# Side-chain variants of a minibinder for microfibril-associated glycoprotein 4-like

The starting design is a largely helical minibinder of 68 residues, and the prediction finds no settled way for it to sit on its target, microfibril-associated glycoprotein 4-like from Euteleosteomorpha. Its side chains therefore have no reliable contacts. All structures and effects here are computed rather than measured, with each outcome reflecting how a predicted interface scores.

Target sequence: MKVIHERKDGTVNFYHGWDQYRSGFGQASGEYWLGLENIHLLTQRKKYELRVDLEDFEGAKVHVQYSSFSVDSEHEGYKLHLSGFKDGGDGKSMDEHNGQKFSTFDKDQDTHASNCAKSYLGGWWYGECHSVNPNGVYLWGDSIYGIGINWVYWKGYKYSLNAIEMKIRPVE

Starting binder sequence: ETLRELLEDLSSGLVDIPEISDEKAARLLRNLALNFRKNAGLDMSDEEIERMVERIVAELEEERRRRQ

The predicted pose of the binder on its target:
Amino acid sequence: MKVIHERKDGTVNFYHGWDQYRSGFGQASGEYWLGLENIHLLTQRKKYELRVDLEDFEGAKVHVQYSSFSVDSEHEGYKLHLSGFKDGGDGKSMDEHNGQKFSTFDKDQDTHASNCAKSYLGGWWYGECHSVNPNGVYLWGDSIYGIGINWVYWKGYKYSLNAIEMKIRPVE
Amino acid sequence: ETLRELLEDLSSGLVDIPEISDEKAARLLRNLALNFRKNAGLDMSDEEIERMVERIVAELEEERRRRQ
């Protein structure tokens, strides 16, 4: 599978604007964001499935899968399309974010009155605002509400995860 | 240099979140710096880390006062 996003040690800055989230940042060997344009081009050419692996600081691991994953063009706000949810142990999903446009602190496309990317120090397909925050601040576990690497239905808004890896693969 | 850039970017973002107190923001930045040093293996003393964090926190506090 191709890795499009990875968090594991807090050594890469994820609080970036639109240009960086569009083109990508980090290192493929470490913490990493592939870039919205690259993700769009990949998922435009073929149908992709998505797997997200999650780890807390006590060694617990869960995952989620979606059998269909794509991201629209920049002109459409890099809108997220997810379907085909498969529970990987926590019963949680990214459903709230399906159909949302991507937002950064300098390009607010969320459905909330205020700028979610500024409020939660990240870049993501924010709605009102998030139930997952994979590009949030790496805070090593217990944390301030909502700004961490949160997966809310697993660990809540006050727990920042040890690791996230988002991966895609073509569906044959 | 990567650590300084990370802290400065996050500090500028924290200015826009007044719900997070100056004290909590300072603790967040300090904790982040210490963990970044540990994970990245930086050869920086505790005193060097603290000076960097204190300067950045002071700038955050000053900017928040200007925005009152």

## The binder's loop and its flanking helices

The first candidate carries Ile20Lys, in the binder loop between helices 1 and 2, where the isoleucine has no assignable partner. It scores below the starting design. The lysine brings a positive charge to a hydrophobic position, but the binder's placement remains uncertain, so contacts cannot explain the loss.

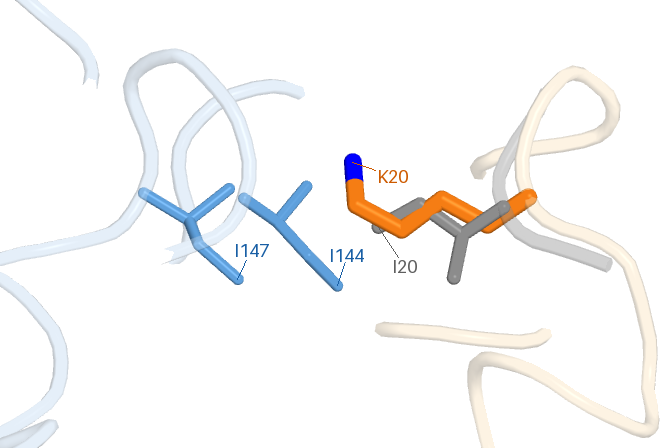
Ile20Lys is shown with target Ile144 and Ile147, with the old side chain in gray, the new one in orange and target residues in blue. Throughout, dashed lines are the polar contacts of just the one model drawn; the text counts only contacts that most of the models share.

Next, Asp9Leu removes a charge from binder helix 1, while Asn35Tyr puts an aromatic ring on helix 2. The modelled interaction gets weaker. No dependable pose appears, and the effects of the two substitutions cannot be separated here.

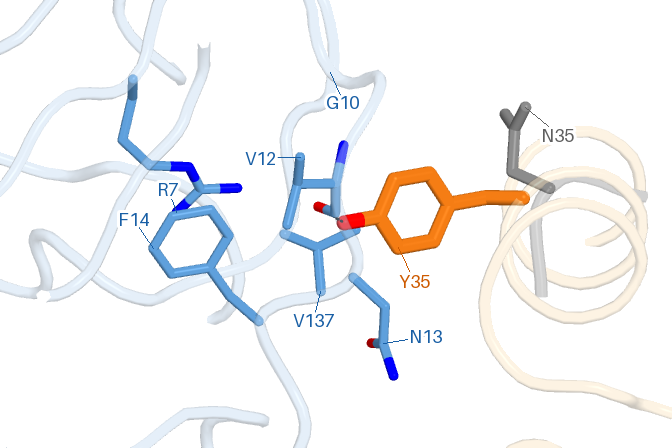
Asn35Tyr is shown with target residues including Val12, Asn13 and Phe14, with the old binder laid onto the new pose.

Asn35Met, on its own, replaces the binder's short polar amide with a flexible, nonpolar chain. This candidate falls below the start. Methionine can adapt to many hydrophobic surfaces, but it finds no reliable partner here.

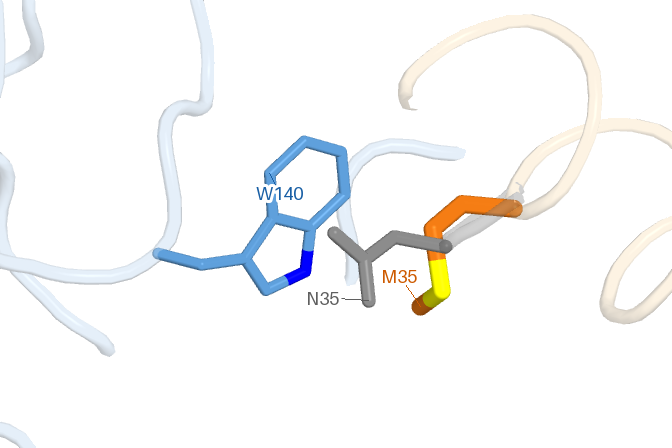
Asn35Met is shown with target Trp140.

Gly13Glu in helix 1 and Asn35Asp in helix 2 together give the binder two more acidic side chains. The predicted interaction weakens, and the pose stays unresolved. The added negative charge may be unfavorable, though there are no trustworthy contacts to support that reading.

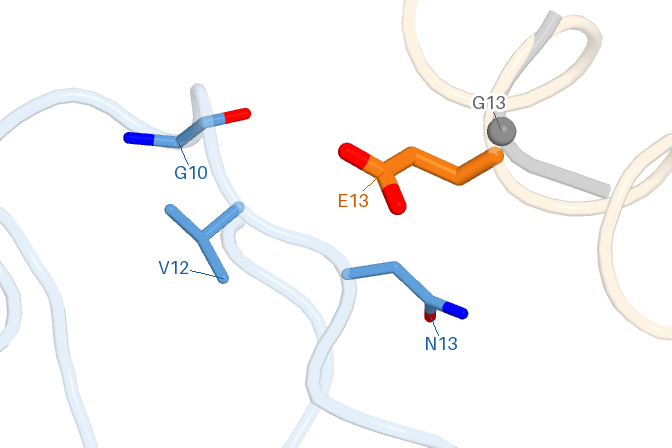
Gly13Glu appears with target Gly10, Val12 and Asn13, with the old binder overlaid on the new pose.

Asn35Phe places a rigid, nonpolar ring on binder helix 2. The result ranks below the starting design, again without a clear placement. Taken with methionine, it suggests that extra hydrophobic bulk does not suit this position.

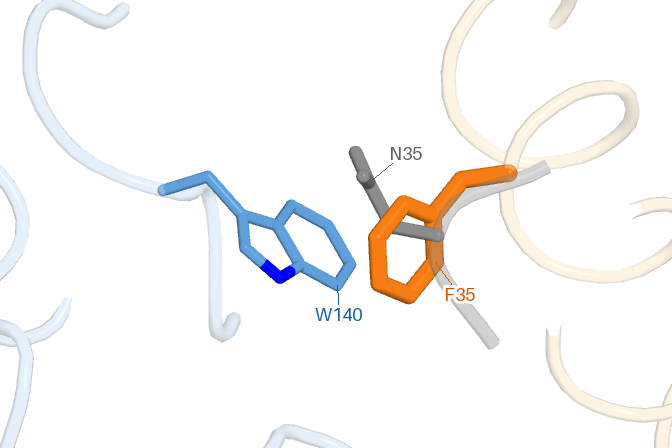
Asn35Phe is drawn with target Trp140.

Another candidate combines Ile17Met in the binder loop with Leu28Glu in helix 2. Its modelled interaction is weaker. Trading leucine for a charged residue could disturb hydrophobic packing, as could losing the branched isoleucine, but the uncertain pose cannot distinguish these possibilities.

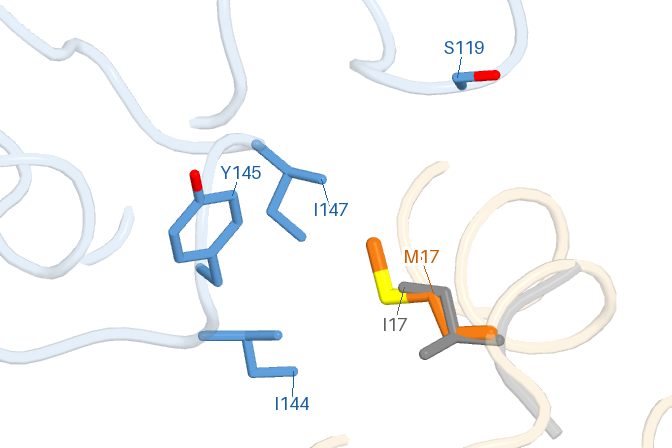
Ile17Met appears with target Ser119, Ile144, Tyr145 and Ile147, with the old binder superimposed on the new pose.

Asp16Gly removes a side chain at the end of binder helix 1, and Ala40Leu enlarges one in helix 2. The pair scores below the start, with no dependable contacts. Glycine might loosen the helix end, or leucine might crowd its neighbors.

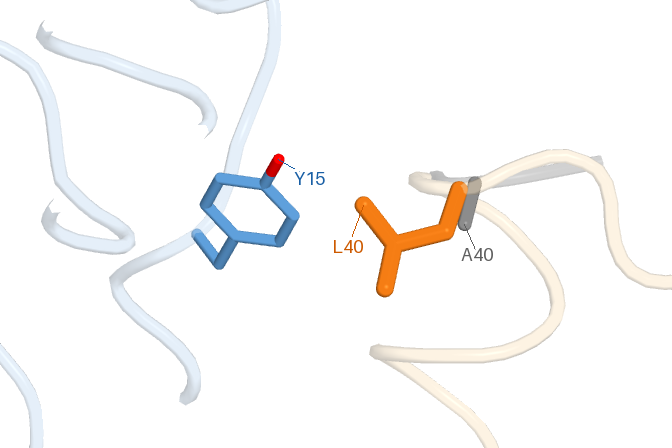
Ala40Leu is shown with target Tyr15, with the old binder laid onto the new pose.

## Along binder helices 1 and 2

Gly13Leu adds a hydrophobic side chain to binder helix 1, while Phe36Asn swaps a ring on helix 2 for a small amide. Together they weaken the computed interaction. The binder still has no settled position, so the cause remains open.

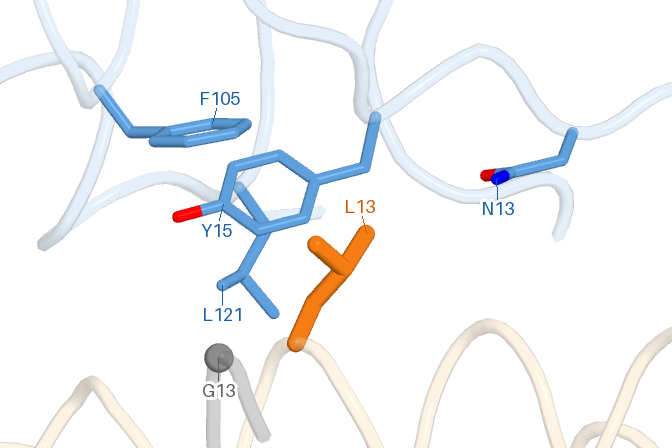
Gly13Leu is drawn with target Asn13, Tyr15, Phe105 and Leu121.

Asn35Trp introduces the largest aromatic side chain into binder helix 2. It ranks below the starting design and yields no reliable pose. The outcome is consistent with position 35 preferring something small or polar.

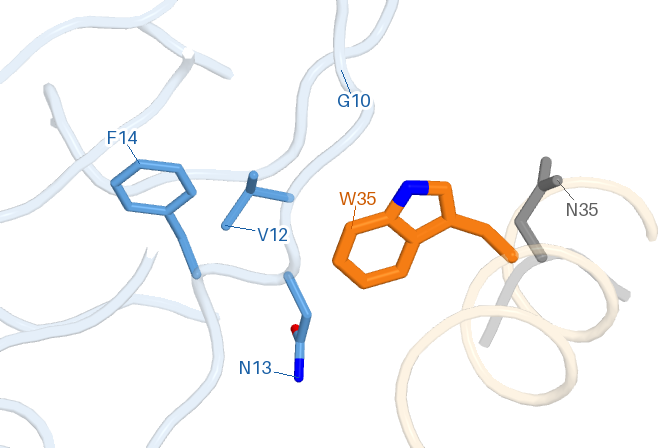
Asn35Trp appears with target Gly10, Val12, Asn13 and Phe14, with the old binder overlaid on the new pose.

Within binder helix 2, Leu28Ala trims a hydrophobic side chain and Asn39Glu replaces a neutral amide with a longer acid. The modelled interaction gets weaker. Lost packing and an unwelcome charge are both plausible, but neither can be traced to a definite contact in this candidate.

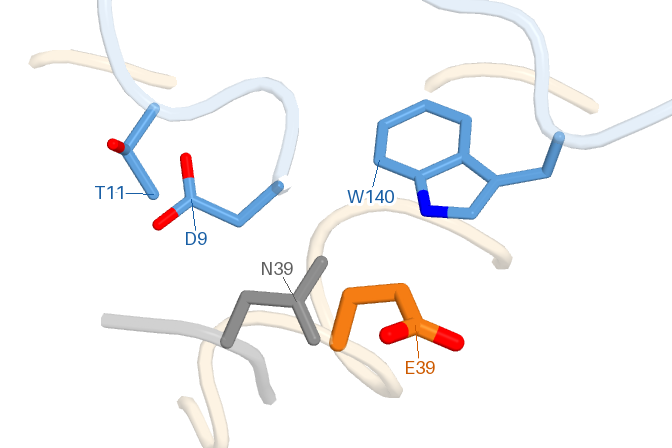
Asn39Glu is shown with target Asp9, Thr11 and Trp140.

Leu14Met in binder helix 1 is then paired with Asn35Phe. This combination scores below the start, and its placement is unclear. Asn35Phe also loses ground alone, so the result shows only that the methionine does not make up for it.

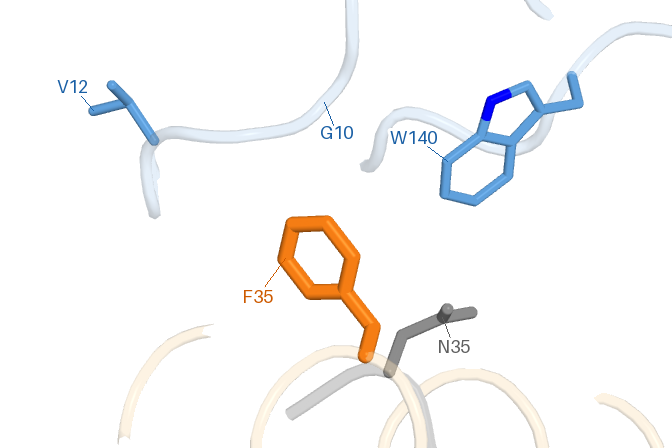
Asn35Phe appears with target Gly10, Val12 and Trp140, with the old binder superimposed on the new pose.

Phe36Trp enlarges an existing aromatic side chain on binder helix 2. The modelled interaction is essentially unchanged, and the start remains the best design so far. The larger ring seems tolerated, but it does not settle the binder onto the target.

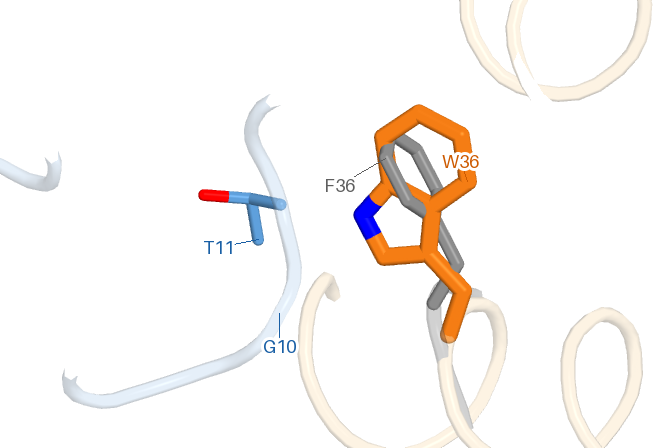
Phe36Trp is drawn with target Gly10 and Thr11.

Leu6Pro and Leu14Tyr replace two leucines in binder helix 1. The candidate ranks below the start and has no trustworthy pose. Proline lacks the backbone hydrogen that a helix uses for bonding, making it a likely cause, although the tyrosine may also contribute.

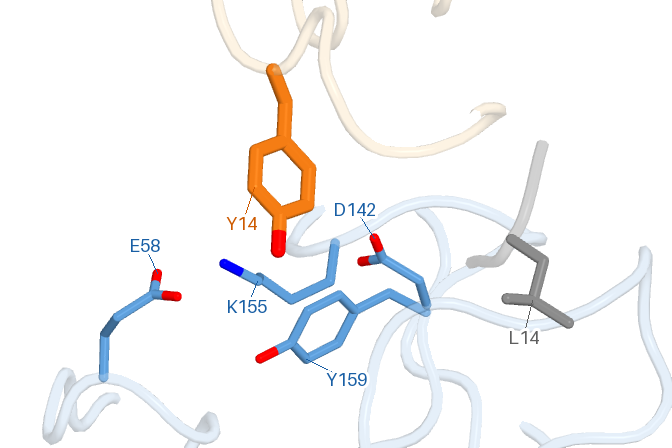
Leu14Tyr appears with target Glu58, Asp142, Lys155 and Tyr159, with the old binder laid onto the new pose.

Asn35Tyr now comes alone, without the earlier change at binder position 9. The predicted interaction is weaker, and the placement stays uncertain. A polar hydroxyl apparently does not make a large ring an adequate replacement for asparagine.

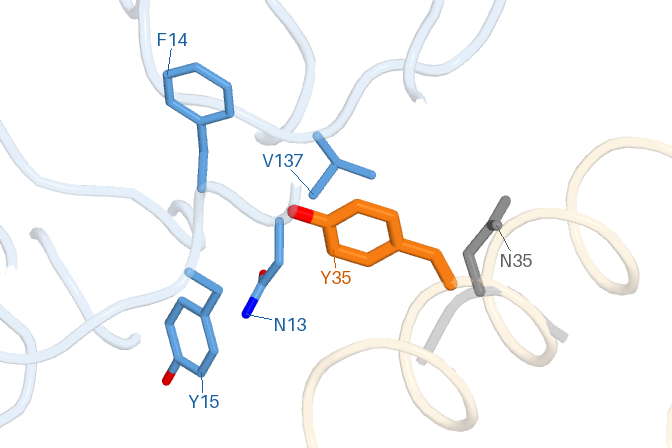
Asn35Tyr appears with target Asn13, Phe14, Tyr15 and Val137, with the old binder overlaid on the new pose.

Leu6Tyr puts an aromatic ring on binder helix 1, where the leucine has no assignable contact. This candidate scores far above the start and becomes the best design so far. The binder now has a defined pose, with its Tyr6 resting against target Asn13. A flat ring with a polar tip may suit this loop amide better than leucine does, helping to locate the helix.

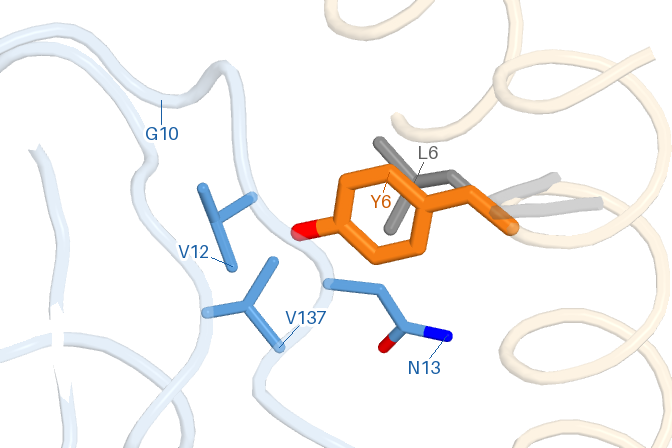
Leu6Tyr is shown with target Gly10, Val12, Asn13 and Val137.

## The target loops around Thr11 and Trp140

With Tyr6 carried forward, Leu32Val and Phe36Tyr alter binder helix 2. Beforehand, Leu32 lies against target Trp140 and Phe36 against target Thr11. The modelled interaction gets stronger, and both substitutions join the best design so far. Val32 only grazes target Val137, Tyr138 and Leu139, while Tyr36 keeps the contact with Thr11. The smaller valine may let the helix seat more comfortably, or the hydroxyl may suit the polar surroundings of the threonine. Neither substitution is tested alone, so the gain belongs to the pair.

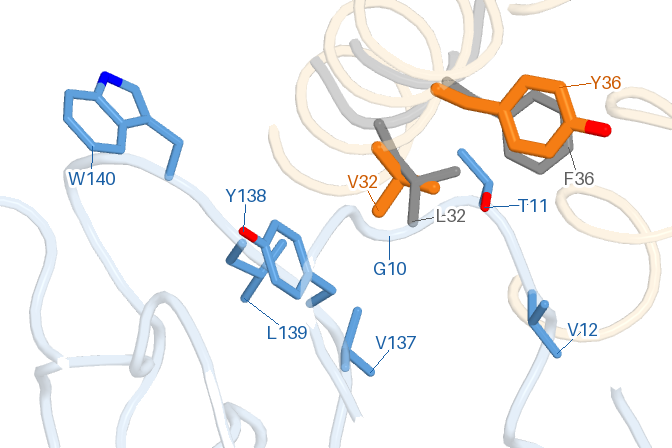
Leu32Val and Phe36Tyr are drawn with target Gly10 through Val12 and Val137 through Trp140.

On that background, Asp9Thr and Tyr36Ile change one residue in each of the two helices. Binder Asp9 starts out hydrogen bonded to target Asn13, and Tyr36 sits against target Thr11. The candidate scores above the best design so far, and both substitutions are kept. Thr9 now nestles against target Tyr15, while Ile36 makes only light contact with target Gly10, Thr11 and Trp140. Threonine's methyl group may suit the aromatic surface, and isoleucine may fit between the loops more easily than a ring. Their separate contributions are unknown, but the pair improves the prediction despite giving up the aspartate's hydrogen bond.

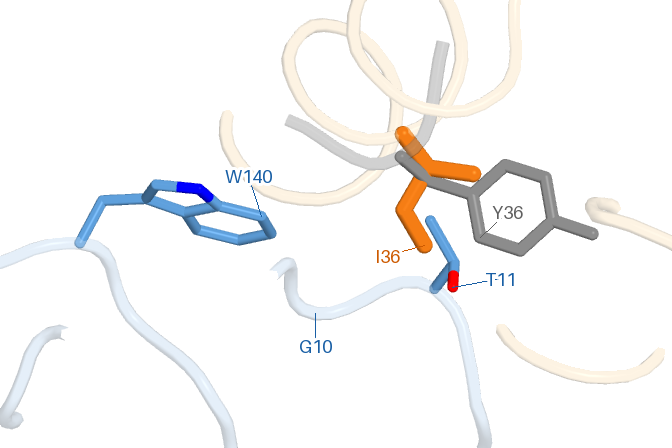
Tyr36Ile is shown with target Gly10, Thr11 and Trp140.

## The interface as a whole

The best design overall carries Leu6Tyr, Asp9Thr, Leu32Val and Phe36Ile relative to the start. It scores far above the starting design, and its interface is predicted with confidence.

Final binder sequence: ETLREYLETLSSGLVDIPEISDEKAARLLRNVALNIRKNAGLDMSDEEIERMVERIVAELEEERRRRQ

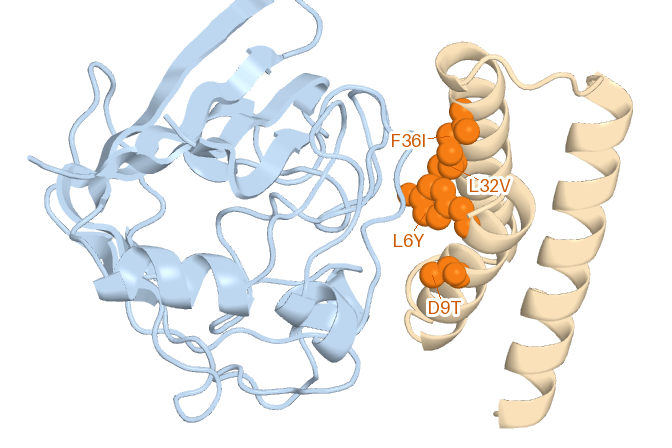
The whole final complex is shown with the target in pale blue, the binder in pale orange and side chains that differ from the start as orange spheres.

The modelled site consists mostly of target loops. Binder Glu1 hydrogen bonds to target Asn13, which also meets binder Tyr6, and binder Asn39 hydrogen bonds to the backbone of target Asp9. Aliphatic binder residues supply much of the packing: Leu10 meets target Val137, Ile17 meets target Ser119 and Leu121, Ile20 meets target Ile144, and Leu28 meets target Leu139. In this final pose, binder Val32 and Asn35 both lie against target Trp140.

The predictions most clearly favor tyrosine at binder position 6, facing target Asn13. They also favor compact, branched side chains at positions 9, 32 and 36, with Thr9 against target Tyr15, although that evidence comes from paired substitutions. The final contacts support keeping aliphatic residues at 10, 17, 20 and 28, and hydrogen-bonding residues at 1 and 39, though positions 1 and 10 are never varied.

At position 35, the predictions prefer asparagine to methionine, phenylalanine, tyrosine or tryptophan, all compared in a binder without a settled pose. A nearby target tryptophan is therefore not reason enough to add bulk. They also disfavor lysine at 20 and, less certainly because other substitutions accompany them, proline at 6, alanine or glutamate at 28, and glutamate at 39.